Designing an antibody Fv against a carboxypeptidase regulatory-like domain-containing protein from Natrialbaceae

Target sequence: MRVVRSLTLEAATTEATVGDPVTVRVTDDFGRPIEGAVVTSESITAWTDERGRCQITFHTPGFRTLKAARSPGERVAYRSARATLRVVPEGRVPLARRIG

Starting Fv, with heavy (H:) and light (L:) chains each numbered sequentially: VH: EVQLVQSGAEVKKPGSSVKVSCKASGYNITRSTLHWVRQAPGQGLEWIGEIIPVIDSTNYNQKFKDRATLTVDKSTSTAYMELSSLRSEDTAVYYCARGGKTYDSVYGLDIWGQGTLVTVSS VL: DIQMTQSPSSVSASVGDRVTITCKASQGIYNNLAWYQQKPGKSPKLLIYAASTLHSGVPSRFSDSGSGTDFTLTISSLQPEDFATYFCQQNYKYPFTFGGGTKVEIK

Predicted starting complex, target first:
Amino acid sequence: MRVVRSLTLEAATTEATVGDPVTVRVTDDFGRPIEGAVVTSESITAWTDERGRCQITFHTPGFRTLKAARSPGERVAYRSARATLRVVPEGRVPLARRIG
Amino acid sequence: EVQLVQSGAEVKKPGSSVKVSCKASGYNITRSTLHWVRQAPGQGLEWIGEIIPVIDSTNYNQKFKDRATLTVDKSTSTAYMELSSLRSEDTAVYYCARGGKTYDSVYGLDIWGQGTLVTVSS
Amino acid sequence: DIQMTQSPSSVSASVGDRVTITCKASQGIYNNLAWYQQKPGKSPKLLIYAASTLHSGVPSRFSDSGSGTDFTLTISSLQPEDFATYFCQQNYKYPFTFGGGTKVEIK
């Protein structure tokens, strides 16, 4: 019998630039890192490592949805998660870095 | 040993359909992407589409979107590509290929099936 | 669709030669490029991904240079087993298109 856990998907920033890698982390509803989760957005696909992390590089600006999913283990099944990230064009400085 | 083993060659008439199988062994098919690529005799490679089995997400080359269907049977670790309304120009070797597992979102097709020749002739 | 243009379509070379093959994308693809080798009657084999990362087991005589739109595969000293057809592929945007191929032949 499997228990169901929810995934949580977090990006290292709330804003990213086209072409620049963004670190993403997937955890369960107890905060444990989830290895082997797939994170997708448009044509981008990456899998999380043992710390629950992967990198995503976006190709187009706009608000982009990331989705995380994980195949069930022997004891646990996972509800997928979504997150939204604002992606800005190349050469634009993210707003968080303009304080000055 | 990681491998993808495809179904055997097929001869089809124009207007019919073909369903090529691709059995994955040595790894968990839900832990990677799977791609389909074809190669007409003496020609280059043409990308047909991608399936992400864990979420049943498919992405098709627009050229094939009305005729190609990609599926995965997770219980048998077998992927399928069905191509309908066959024409003579669909004669090609059809490959399945695994998208490499990576921490980075950029990767290549690291394991290929042996290929399945589909011949469409009247 | 992103067009991938390879040149030359074929090259005649001798064992020991330095061979270069170019691949040009119709728009910027950053480092989202892979190279494959295919021998007659065989499936393609991955050589390089992420523009510059050598796939496991691939000899160091294979390398890539370039980024953005212009990429060059180099075989620094051609070996007998390197006579094959080479393809680039972009995996930046769907559909993940291939170049037309470059056949490397014995001179």

All structures and binding outcomes here are computed predictions, and none comes from an assay.

1. Q: The starting design is the first reference, and its L:Y94, in CDR-L3, rests against target S43 (target residues carry no prefix). Is predicted binding up, down or flat after L:Y94→K? A: Far down. The candidate cannot be placed reliably on the target. A flexible, charged lysine is probably a poor substitute for the ring's flat packing surface.

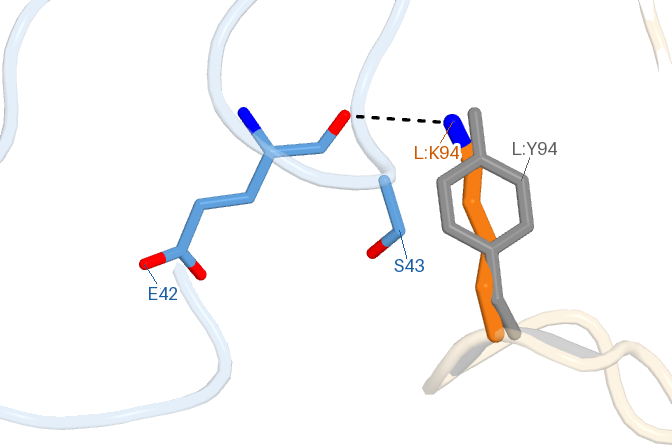
L:Y94→K with target E42 and S43, showing the old side chain in gray, the new one in orange and target residues in blue. These views use one predicted model apiece and draw its polar contacts as dashes; the text counts only contacts that most of the models share.

2. Q: L:Y94→D puts a short acid in place of the same ring beside S43. Where is this candidate predicted to land relative to the reference? A: Below it, again with no dependable binding geometry. Since both charges do worse here, losing the ring is the likely common cause.

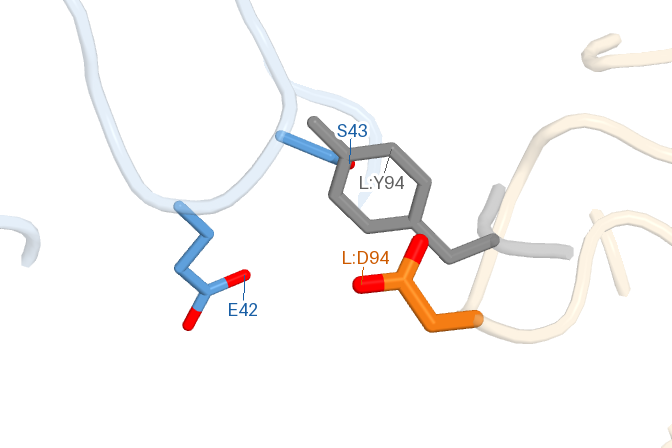
L:Y94→D with target E42 and S43.

3. Q: In CDR-H3, H:Y103 lies against the strand residues D49, R53, C54 and Q55, and its backbone hydrogen-bonds to that of Q55. Is a gain, a loss or no change expected from H:Y103→E? A: A large loss. The modelled complex is too uncertain to show new contacts, but glutamate may be repelled by D49 and costly to shield from water.

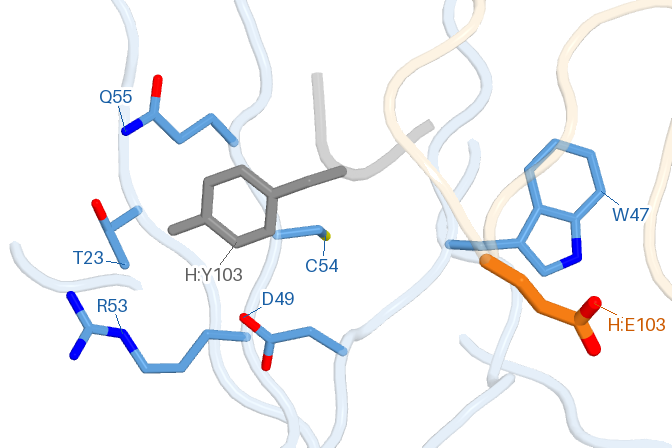
H:Y103→E overlaid on the reference pose, with target T23, W47, D49, R53, C54 and Q55.

4. Q: H:S105, also in CDR-H3, pairs its backbone with that of Q55 and touches I56. How does predicted affinity change with H:S105→M? A: It falls steeply, and no convincing bound arrangement emerges. Backbone pairing brings the loop close to the target, which may leave too little room for methionine.

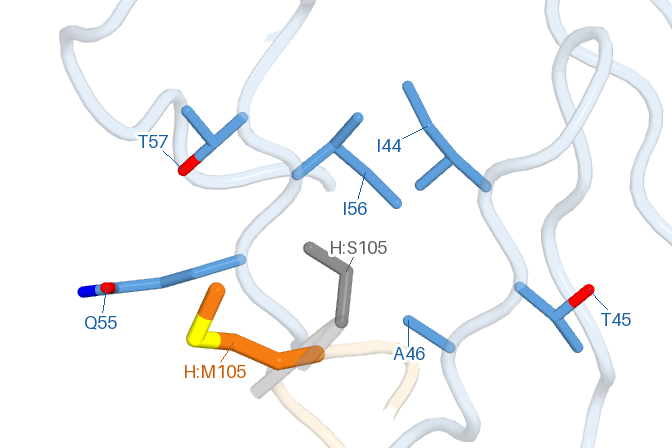
H:S105→M with target I44, T45, A46, Q55, I56 and T57.

5. Q: H:I52 in CDR-H2 grazes V38, T40 and T45, while H:Y103 covers D49, R53, C54 and Q55. What happens to predicted affinity when H:I52→M and H:Y103→K are introduced together? A: It drops sharply, leaving the binding geometry unresolved. Lysine near R53 could be unfavorable, but the effects of the two replacements cannot be separated.

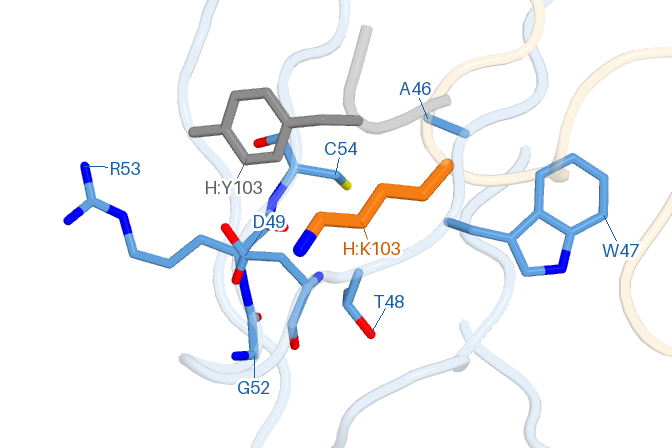
H:Y103→K overlaid on the reference pose, with target residues including W47, D49, R53 and C54.

6. Q: H:S105→W puts a broad ring system where serine meets Q55 and I56. Is modelled binding up, down or flat? A: Far down, with no trustworthy placement of the Fv. Together with the methionine result, this suggests that the position has little tolerance for bulk.

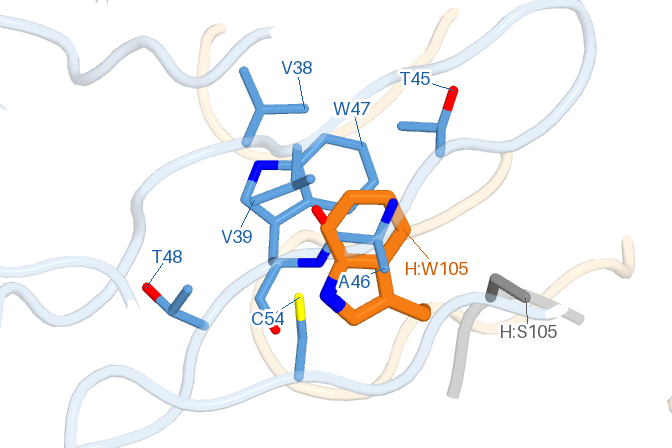
H:S105→W overlaid on the reference pose, with target residues including V38, T45, A46, W47 and C54.

7. Q: L:Y92 in CDR-L3 makes a backbone hydrogen bond to S43, leans on H59 and hydrogen-bonds to that histidine's backbone. Where is the L:Y92→E candidate predicted to land relative to the reference? A: Above it, so it becomes the new reference. Glutamate keeps the S43 bond and the H59 packing, and now hydrogen-bonds to the histidine side chain. A carboxylate is a good acceptor for an imidazole donor, which may outweigh the loss of packing between H:S105 and I56 and between L:Y30 and V18.

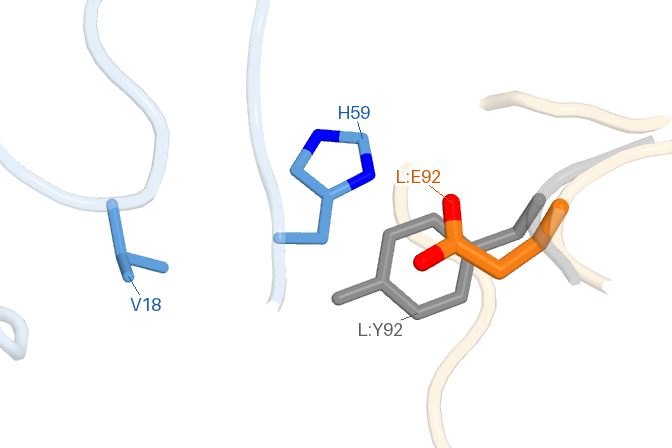
L:Y92→E with target V18 and H59.

8. Q: H:D104 in CDR-H3 only brushes Q55, and L:Y30 in CDR-L1 now sits against H59. Is a gain, a loss or no change predicted from H:D104→S with L:Y30→D? A: A large loss, and the new contacts cannot be read with confidence. Exchanging the ring for another acid near L:E92 may be costly, or H:D104 may help shape its loop. Either replacement could be responsible.

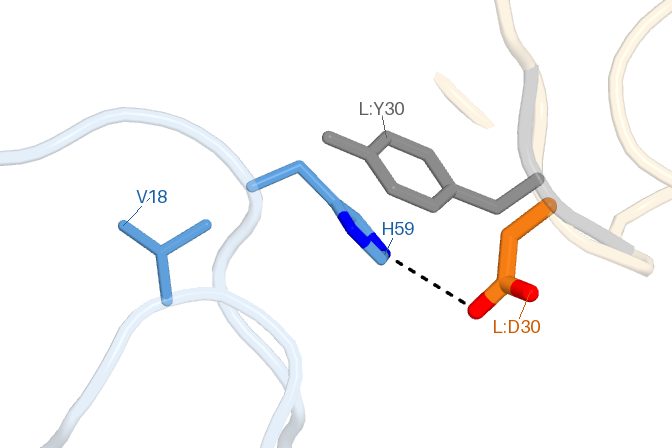
L:Y30→D with target V18 and H59.

9. Q: H:V54 in CDR-H2 nestles against V38, R70 and S71. How does predicted affinity respond to H:V54→A? A: It holds about steady, and the reference keeps valine. Alanine touches W47 instead. Elsewhere, H:R31 gains contact with G36 and H:I52 with W47, while the hydrogen bond from H:T30 to S71 disappears. The new packing seems to offset what is given up.

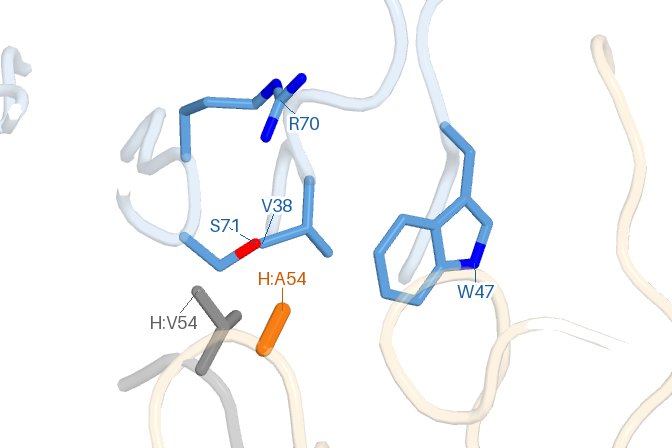
H:V54→A with target V38, W47, R70 and S71.

10. Q: In the reference, H:T30 in CDR-H1 hydrogen-bonds to S71 and L:Y94 rests on S43. What happens to computed affinity with H:T30→L and L:Y94→S? A: It falls a long way, and no reliable complex is found. Leucine has no hydroxyl to bond with, and serine has no ring. The earlier results at L:Y94 make the missing ring a plausible cause, although this pair does not isolate it.

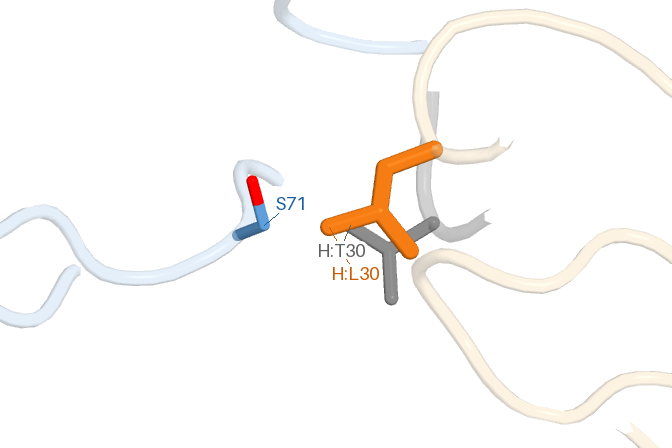
H:T30→L with target S71.

11. Q: H:Y103→D replaces the ring on D49, R53, C54 and Q55, while L:Y94→F removes the hydroxyl from the ring on S43. Is predicted binding up, down or flat? A: Far down. L:F94 still meets S43, but H:D103 holds no consistent contact with the target. Although H:I55 gains packing against A69, the backbone bond between H:T102 and W47 is lost, as is a salt bridge between H:R31 and E35. These changes point to aspartate as the likelier cause, in line with the glutamate result.

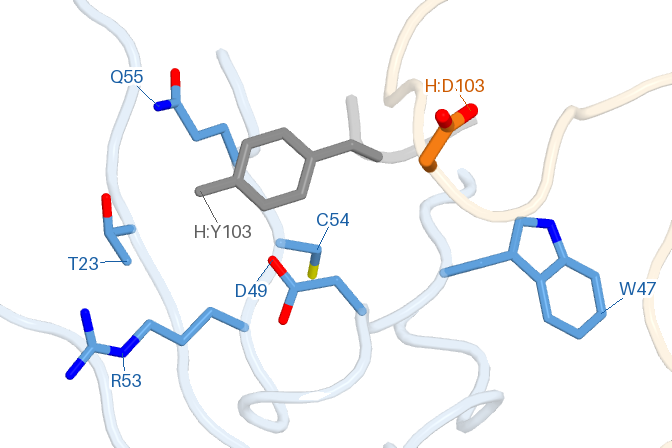
H:Y103→D with target T23, W47, D49, R53, C54 and Q55.

12. Q: H:S32 in CDR-H1 skims W47, and L:Y94 lies on S43. Where is a candidate with H:S32→N and L:Y94→F expected to land relative to the reference? A: Above it, and both replacements are carried forward. Asparagine remains at the edge of W47, phenylalanine reaches E42 as well as S43, and H:T30 loses its bond to S71. Broader packing by the ring may explain the improvement, but neither replacement is tested alone, so the credit belongs to the pair.

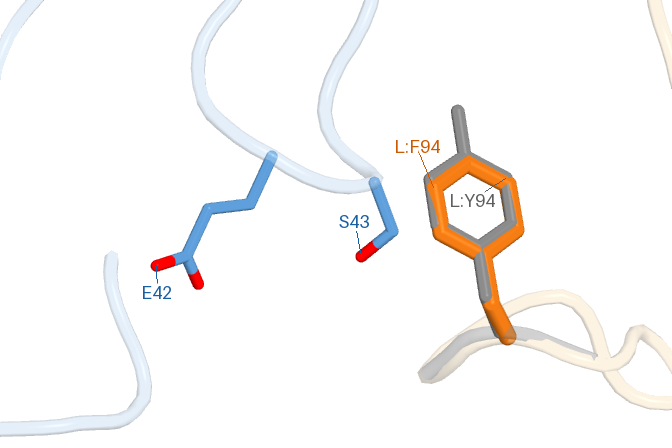
L:Y94→F with target E42 and S43.

13. Q: H:K101 in CDR-H3 lies against W47. Is a gain, a loss or no change predicted from H:K101→R? A: A large gain, making this candidate the reference. Arginine keeps the W47 contact and adds a salt bridge to E35. Because the charge is unchanged, the benefit probably comes from geometry: the flat guanidinium group reaches farther and offers more hydrogen-bond donors to a carboxylate.

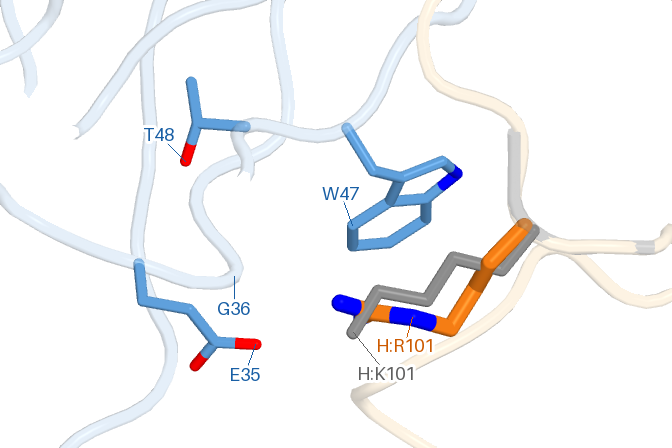
H:K101→R with target E35, G36, W47 and T48.

14. Q: H:Y103 still spans D49, R53, C54 and Q55, with its backbone bonded to Q55. How does predicted affinity change with H:Y103→T? A: It stays about level, and the reference keeps tyrosine. Threonine's packing is limited to C54, yet the backbone bond to Q55 survives. The ring thus appears dispensable, at least in this improved design, and the earlier losses here may reflect added charge more than reduced surface.

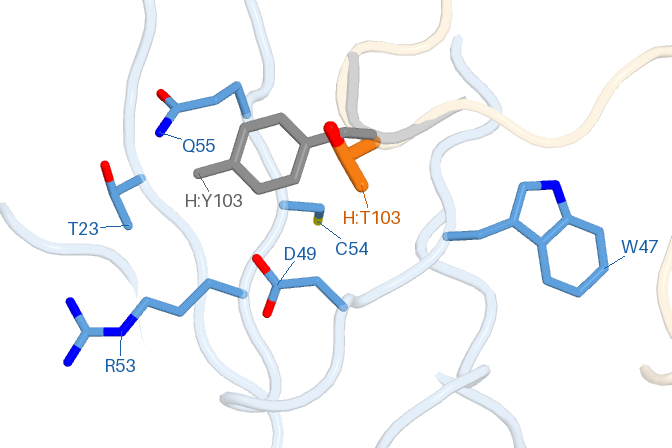
H:Y103→T with target T23, W47, D49, R53, C54 and Q55.

15. Q: H:I52 now makes only glancing contact with T40 and T45. What happens to modelled affinity when H:I52→T is introduced? A: It falls, so isoleucine stays. Threonine just brushes V38, and such faint contacts do not explain the decline.

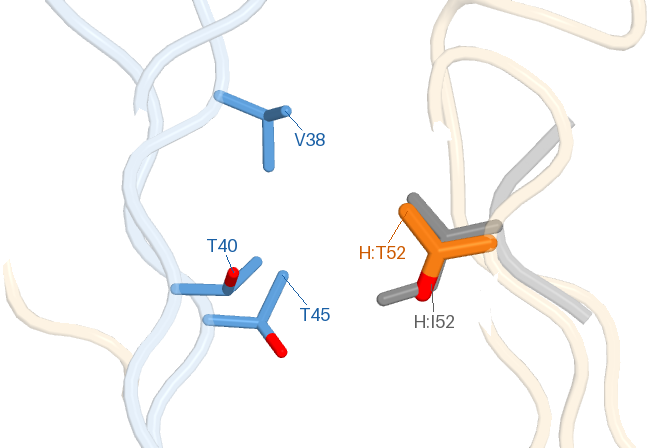
H:I52→T with target V38, T40 and T45.

The best design overall is candidate 13, which carries L:Y92→E, H:S32→N, L:Y94→F and H:K101→R. It is predicted to bind far better than the starting Fv, and its interface is modelled with confidence.

Final sequence: VH: EVQLVQSGAEVKKPGSSVKVSCKASGYNITRNTLHWVRQAPGQGLEWIGEIIPVIDSTNYNQKFKDRATLTVDKSTSTAYMELSSLRSEDTAVYYCARGGRTYDSVYGLDIWGQGTLVTVSS VL: DIQMTQSPSSVSASVGDRVTITCKASQGIYNNLAWYQQKPGKSPKLLIYAASTLHSGVPSRFSDSGSGTDFTLTISSLQPEDFATYFCQQNEKFPFTFGGGTKVEIK

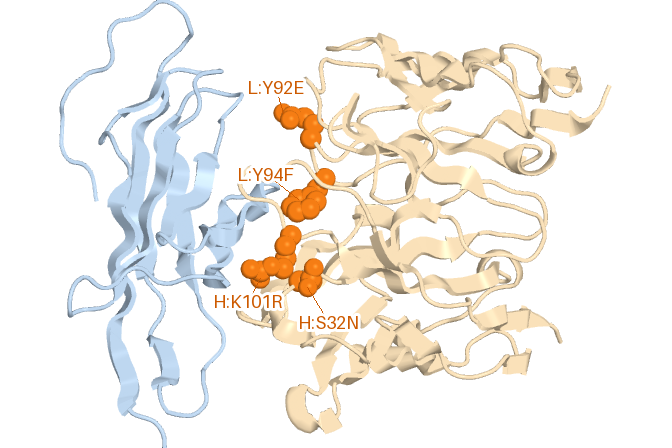
The whole final complex, with the target in pale blue, the binder in pale orange and side chains that differ from the start as orange spheres.

For this target, the predictions favor a CDR-H3 that hydrogen-bonds to exposed strand backbone: H:T102 to W47, H:Y103 to Q55 and, in the final design, H:S105 to T45. An uncharged residue, tyrosine or threonine, suits H:103, while small serine fits H:105 against I44, T45 and A46. Arginine is strongly preferred to lysine at H:101, where it touches W47 and joins H:R31 in pairing with E35.

Around that core, the models favor a nonpolar CDR-H2, with H:V54 and H:I55 covering V38, T40 and A69, although alanine is tolerated at H:54. In CDR-L3, they favor glutamate at L:92 to bond with H59 and an aromatic ring at L:94, alongside L:F96 on S43. Phenylalanine at L:94 is supported in combination with asparagine at H:32.

The predictions argue against bulk at H:105, charged replacements for the ring at L:94, threonine at H:52 and an acid at H:103. Lysine at H:103 and replacements at H:T30, H:D104 and L:Y30 also call for caution, though each is seen only alongside another change.